User: The target is the NfeD-like C-terminal domain-containing protein from Pseudomonadota, possibly just one domain of it.

Target sequence: MPLWRRLARANAGPSQDNPFLNRRSAALVGREFTLEKPIIDGNGTVRIDDTVWRVAGPDTPAGSRVRIVQADGAHLTVTAA

Starting design, an 82-residue minibinder: SQAEIARLFRLLYRLAREPRPSEREGERLARRYVGRMRGSGASRRVQRANFRSLADYIAEVSSSRAARRIVRILREALRALQ

Structure prediction before any mutation:
């Protein structure tokens, strides 16, 4: 078994948090942005730079300002700004 | 105002989910929402996103006469934004 396969298997062992995703999403807390698409049924998306994030929050039309109040991995919680 | 637009958005969303929504109230709220959105100064992109997403959601969750009327009004407004 080649060395890179052993390293890949070790890295694919028991599930671990993704520190890049956690740091990146945590850094967004406190930021405000304008919704490009509405939040409907408590769910939506937001594009920050070239990355699309899933957001949860109050039902809110596009064009509204929202603020990120919590990040949990890939999921962001927003409120009205 | 944005607060009024957000309120009308939420009222339409909630009315469409009712078991027997009023056709007249649905039509009234939809026309008022479209009118306030058009008068808001929001960009055409923002208006399209709101009308499309709300119409698509309502069409998915309800087949009532009121829901179909709301969807028709929103889609007419969407088409008018060429």
């Amino acid at each position: 078994m080649p060395l890179w396969r052993r390293l890949a298997r070790a890295n694919a062992g028991p599930s671990q948090d993704n520190p890049f995703l956690n740091r990146r999403s945590a850094a967004l807390v406190g930021r405000e942005f304008t919704l490009e698409k509405p939040i409907i049924d408590g769910n939506g998306t937001v594009r920050i730079d070239d990355t699309v994030w899933r957001v949860a929050g109050p039902d809110t039309p596009a064009g509204s300002r929202v603020r990120i109040v919590q990040a949990d991995g890939a999921h962001l919680t927003v409120t009205a700004a | 105002s944005q607060a009024e637009i957000a309120r009308l958005f939420r009222l339409l969303y909630r009315l469409a989910r009712e078991p027997r929504p009023s056709e007249r109230e649905g039509e009234r709220l939809a026309r008022r929402y479209v009118g306030r959105m058009r008068g808001s100064g929001a960009s055409r992109r923002v208006q399209r996103a709101n009308f499309r997403s709300l119409a698509d959601y309502i069409a998915e969750v309800s087949s009532s006469r009121a829901a179909r009327r709301i969807v028709r009004i929103l889609r007419e407004a969407l088409r008018a934004l060429q």

What does the site look like?

Expert: It consists mostly of two target loops, E36 to D41 and P58 to A62, flanked by strand residues L35, G63 and S64. It mixes nonpolar and charged side chains and faces the binder's first and third helices. Every structure and outcome here is a model's prediction, with no measurement behind it.

User: What happens with N to H at position 50?

Expert: Predicted binding is far weaker. The binder's N50, in helix 3, rests against target P61 and A62 and hydrogen bonds to the A62 backbone. The mutant has no reliable pose, so any reason is inferred: histidine's ring may be unable to reproduce the amide's fit.

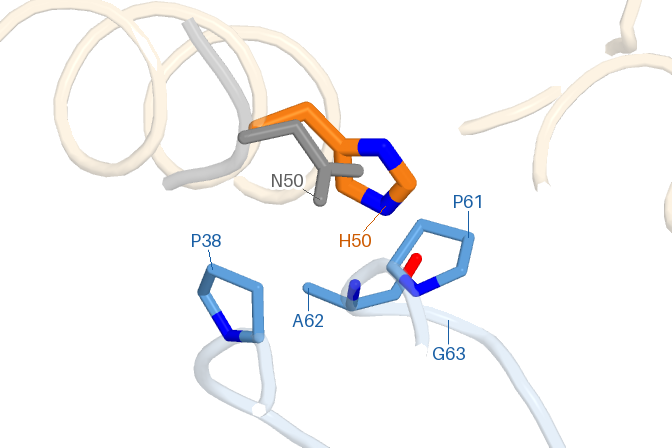
N to H at position 50, overlaid on the earlier pose near target P61 and A62, with the old side chain gray, the new one orange and target residues blue. Dashes in these pictures mark polar contacts in a single prediction; the text counts only contacts that most of the models share.

User: And V to I at position 46?

Expert: That swap is predicted to improve binding. Both side chains lie against target A62 and G63 from helix 3. Isoleucine keeps valine's branching and adds a carbon, perhaps filling the space beside these small residues more snugly. The best design so far now carries I46.

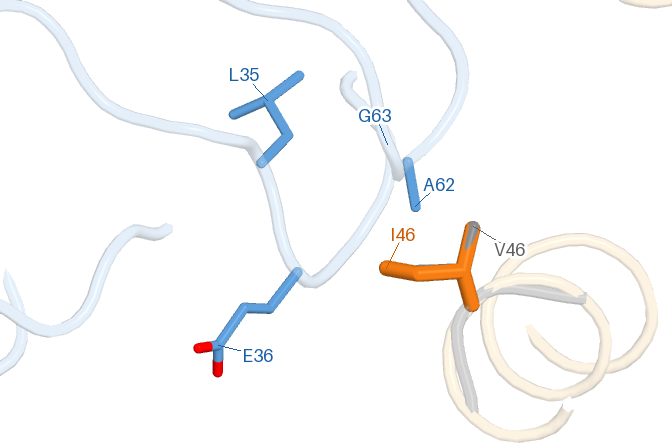
V to I at position 46, beside target A62 and G63.

User: What about R to H at position 10?

Expert: This mutant ranks lower. From helix 1, the binder's R10 leans on target D59 and hydrogen bonds to its backbone. Histidine makes no lasting target contact, probably because it is shorter, so R10 stays.

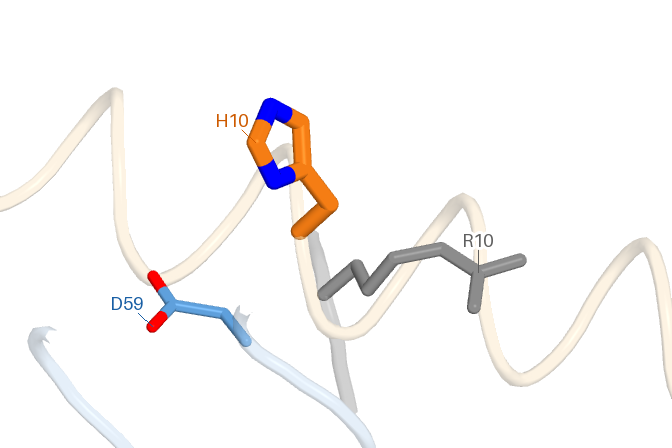
R to H at position 10, with target D59.

User: How does N to G at position 50 fare?

Expert: By the model, it is much less likely to bind. Glycine only grazes target E36, P38 and A62, and the hydrogen bond to A62 disappears, as does the one from binder R10 to target D59. Binder I5 gains contact with target P61, and binder R45 and I46 with target E36, but these evidently do not compensate.

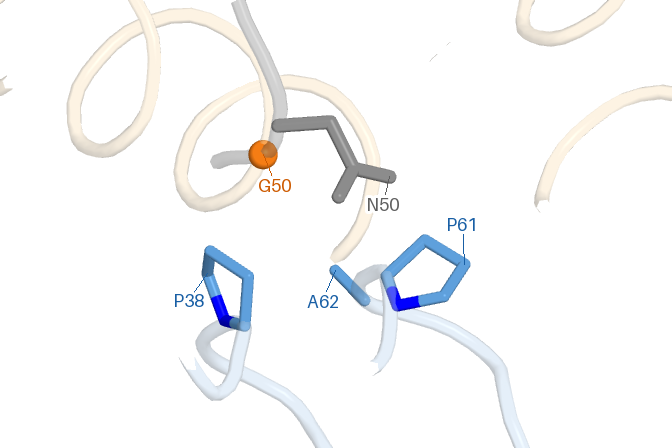
N to G at position 50, near target P38, P61 and A62.

User: What does I to M at position 46 do?

Expert: It is predicted to weaken binding greatly. Methionine still meets target A62 and G63 and also reaches E36, so lost contacts do not explain the drop. A long, flexible side chain may suit this spot less than a compact, branched one.

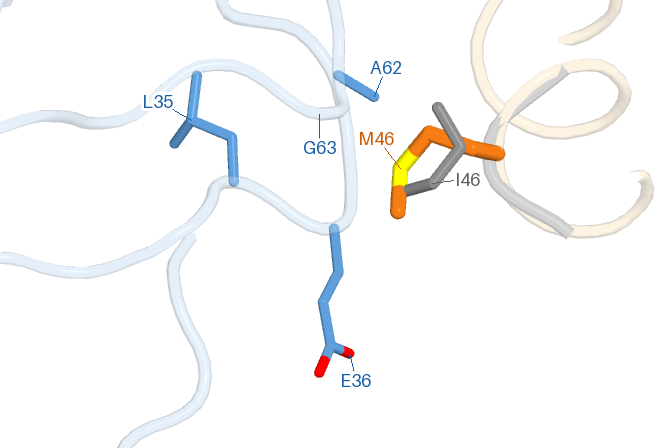
I to M at position 46, with target E36, A62 and G63.

User: And F to K at position 9?

Expert: The mutant ranks far lower. The binder's F9, in helix 1, spans both target loops, touching P38, I40, D59, T60 and P61. With lysine the model finds no convincing pose, plausibly because a charge is costly to bury on this largely nonpolar patch.

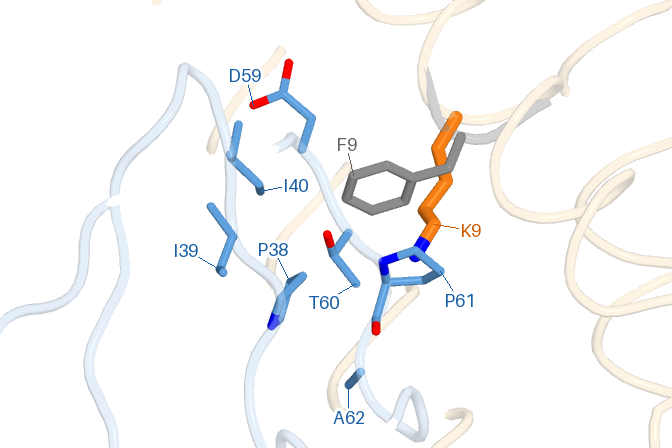
F to K at position 9, overlaid on the earlier pose near target P38, I40 and D59 to P61.

User: How about A to I at position 49?

Expert: Predicted binding is weaker. The binder's A49, in helix 3, only brushes target E36, P38 and A62. Isoleucine adds a glancing contact with K37 but no firm packing, which suggests that extra bulk finds no useful home here.

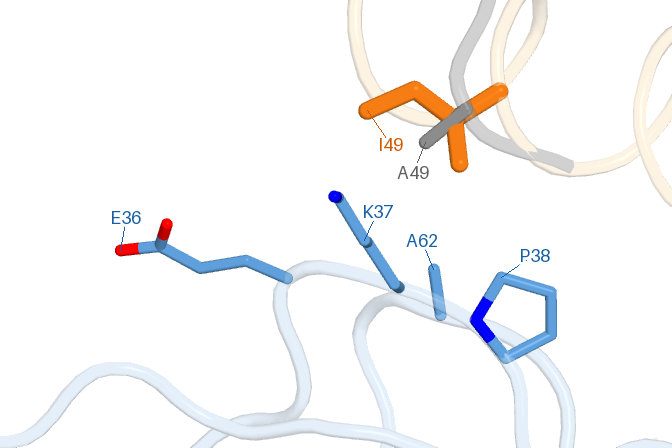
A to I at position 49, near target E36, K37, P38 and A62.

User: What comes of N to S at position 50?

Expert: It is predicted to impair binding severely. No dependable pose emerges, so the new contacts are unknown. Serine can donate a hydrogen bond, but may be too short to reach the target's A62 backbone as asparagine does.

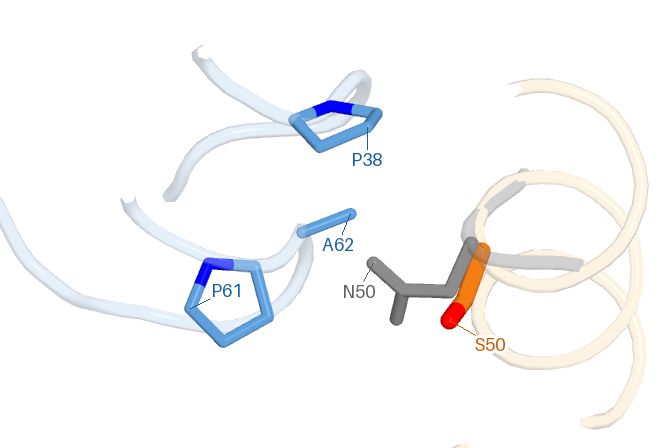
N to S at position 50, overlaid on the earlier pose near target P38, P61 and A62.

User: And Y to F at position 33?

Expert: This one is more likely to bind, by the model. Position 33 lies in binder helix 2, and neither ring makes steady contact with the target. Binder I5 does gain packing against target P61, so removing the hydroxyl may subtly adjust the helices, though the contacts leave the cause open. F33 joins I46 in the best design so far.

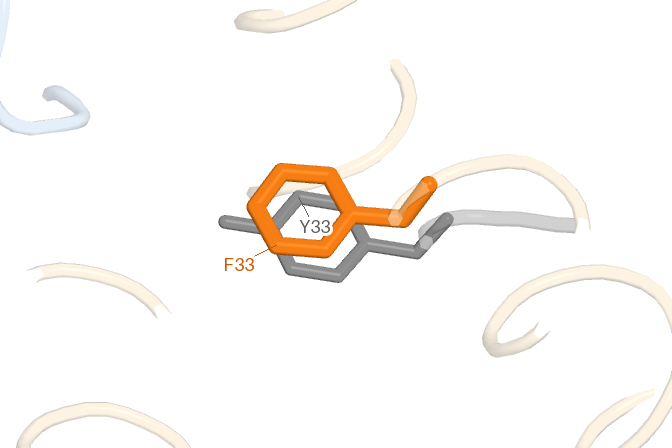
Y to F at position 33, with no target residue close enough to draw.

User: What about Y to L at position 57?

Expert: Predicted binding becomes much weaker. The binder's Y57, in helix 3, lies against target I40 and D41. Leucine keeps only I40, and binder F9 also loses contact with target D59. A shorter, wholly nonpolar side chain probably has little to offer the acidic D41.

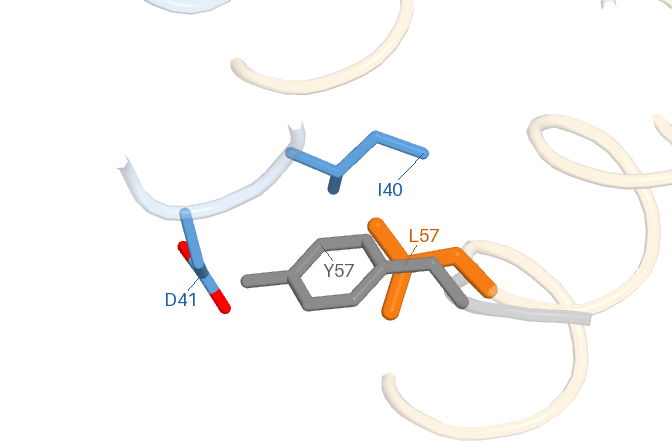
Y to L at position 57, beside target I40 and D41.

User: How does I to S at position 46 turn out?

Expert: It ranks lower. Serine retains contact with target A62 but loses G63, consistent with a small polar side chain covering too little of this surface. The binder keeps I46.

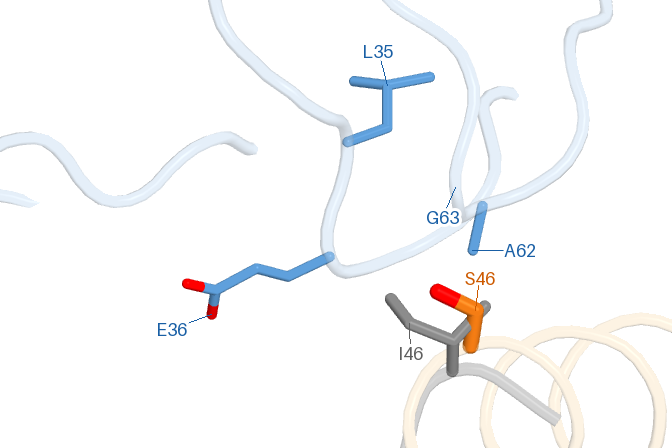
I to S at position 46, near target A62 and G63.

User: And Q to A at position 2?

Expert: Predicted binding is essentially unchanged. The binder's Q2, at the start of helix 1, merely skims target G63, and alanine has no persistent contact. Little seems to depend on that touch, and Q2 stays.

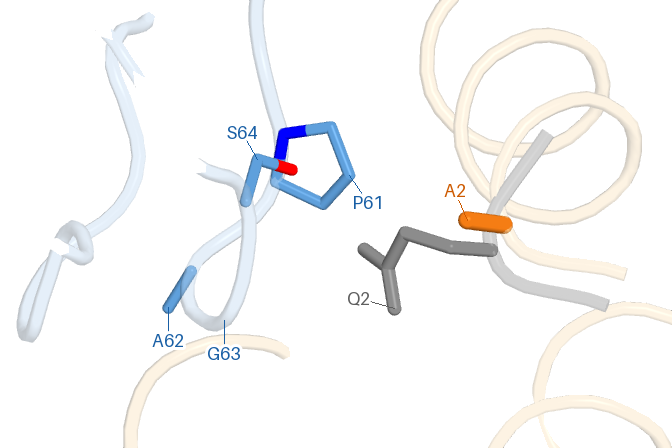
Q to A at position 2, near target G63 and S64.

User: What does A to D at position 49 do?

Expert: The swap is predicted to weaken binding. Here the binder's alanine lightly touches target E36, K37, P38 and A62, and aspartate keeps all but A62. Its charge may be unwelcome near E36, although the isoleucine result suggests that size alone could matter.

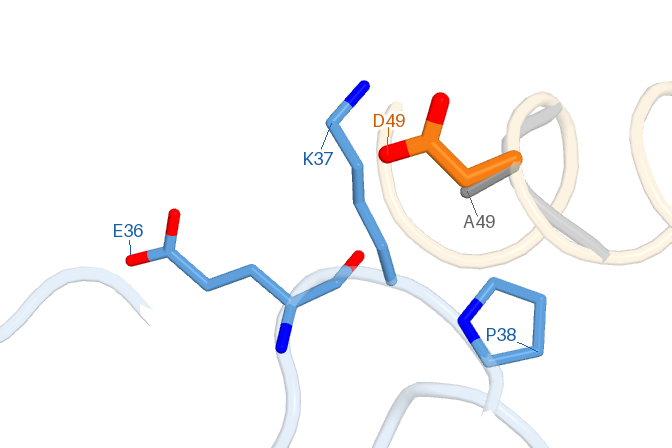
A to D at position 49, with the old binder overlaid on the new pose near target E36, K37 and P38.

User: What about F to L at position 9?

Expert: The mutant ranks about the same. Of phenylalanine's partners, leucine keeps only target P61. However, binder L54 gains packing on target I40, and binder Y13 moves its hydrogen bond from target D41 to D59. These shifts may offset the loss, and unlike lysine, leucine keeps the position nonpolar. F9 is retained.

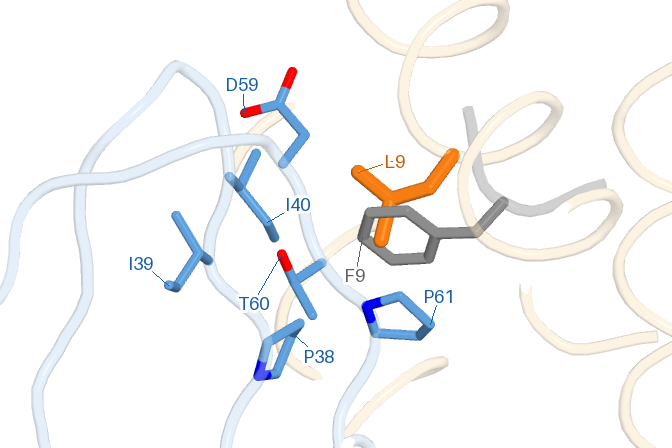
F to L at position 9, among target P38, I40 and D59 to P61.

User: And N to A at position 50?

Expert: Binding is far less likely, by the model. Alanine scarcely reaches target A62 and cannot replace the amide's hydrogen bond. Binder A6 also loses target P61, while binder Y13 leaves target D41 and hydrogen bonds to D59. Together with histidine, glycine and serine, this suggests that asparagine's particular shape and bonding help seat the binder.

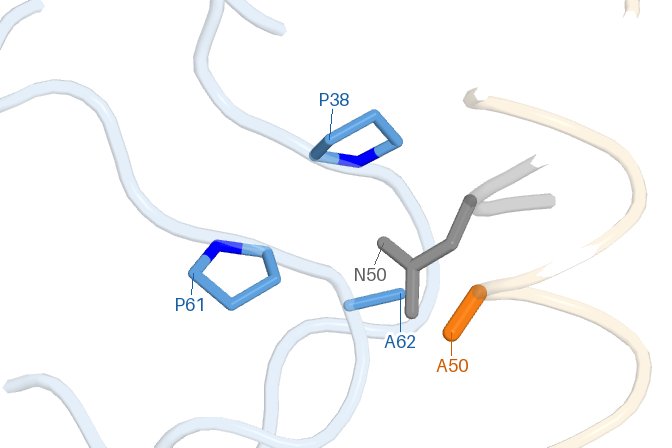
N to A at position 50, near target P38, P61 and A62.

User: How does R to H at position 10 fare now that the binder has F33?

Expert: Again it is predicted to impair binding. In this comparison the binder's arginine packs against target D59 without the hydrogen bond, while histidine hardly touches it. Arginine's reach, and perhaps its positive charge near an acid, seems useful even without that bond.

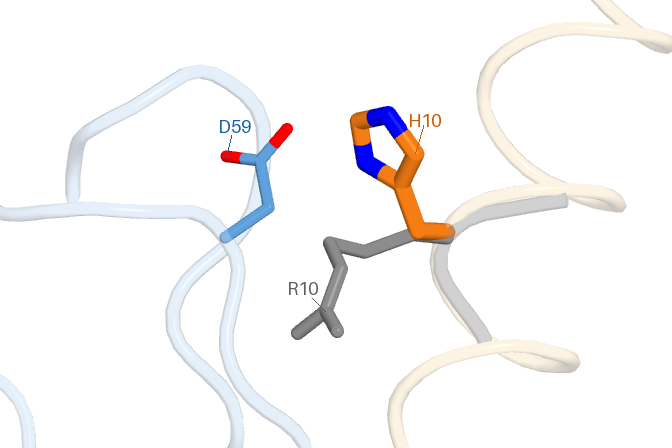
R to H at position 10, beside target D59.

User: And Y to R at position 57?

Expert: Predicted binding is stronger. Arginine preserves the packing on target I40 and forms a salt bridge with D41, which tyrosine only rested against. Its long stem and charged tip appear to serve both neighbors, whereas leucine served only one. R57 is carried forward.

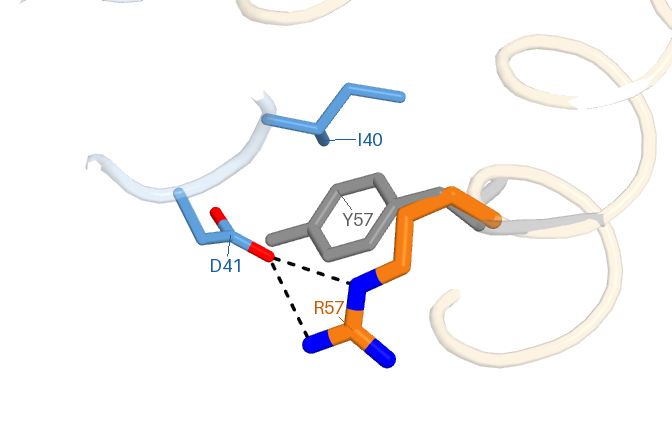
Y to R at position 57, with target I40 and D41.

User: Which design is best overall?

Expert: The one combining V to I at position 46, Y to F at position 33 and Y to R at position 57. It ranks far higher than the start, with a confidently predicted interface.

Its sequence: SQAEIARLFRLLYRLAREPRPSEREGERLARRFVGRMRGSGASRRIQRANFRSLADRIAEVSSSRAARRIVRILREALRALQ

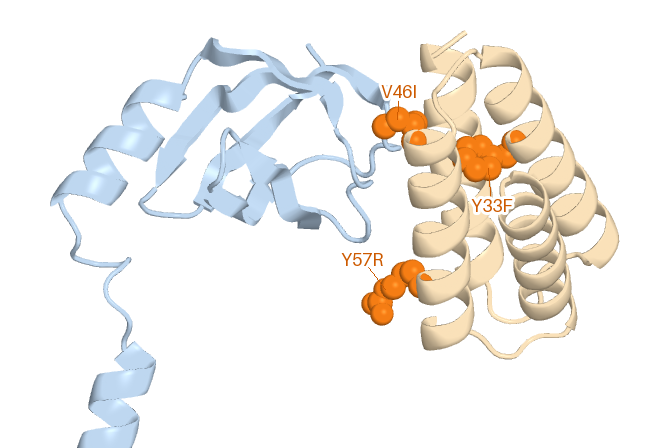
The whole final complex, with the target pale blue, the binder pale orange and side chains that differ from the start as orange spheres.

User: So what does this target want from a binder?

Expert: In helix 3, the predictions favor asparagine at position 50, hydrogen bonded to the target's A62 backbone. They favor a branched nonpolar residue at 46, preferably isoleucine, against target A62 and G63, and arginine at 57 to cover target I40 and pair with D41. Position 49 does best left as alanine.

In helix 1, they favor a nonpolar residue at 9, either phenylalanine or leucine, and arginine at 10 beside target D59. Binder I5 and A6 on target P61, Y13 on target I40 and D41, and helix 3's S53 on target P38 also contribute contacts, though none is tested by a swap. Binder Q2 hydrogen bonds to target S64 in the final model, but alanine is tolerated there in an earlier design. Away from the interface, phenylalanine is preferred to tyrosine at 33.

The predictions argue most strongly against replacing N50, or placing lysine at 9, methionine at 46 or leucine at 57. Histidine at 10, serine at 46, and isoleucine or aspartate at 49 carry smaller but clear predicted costs.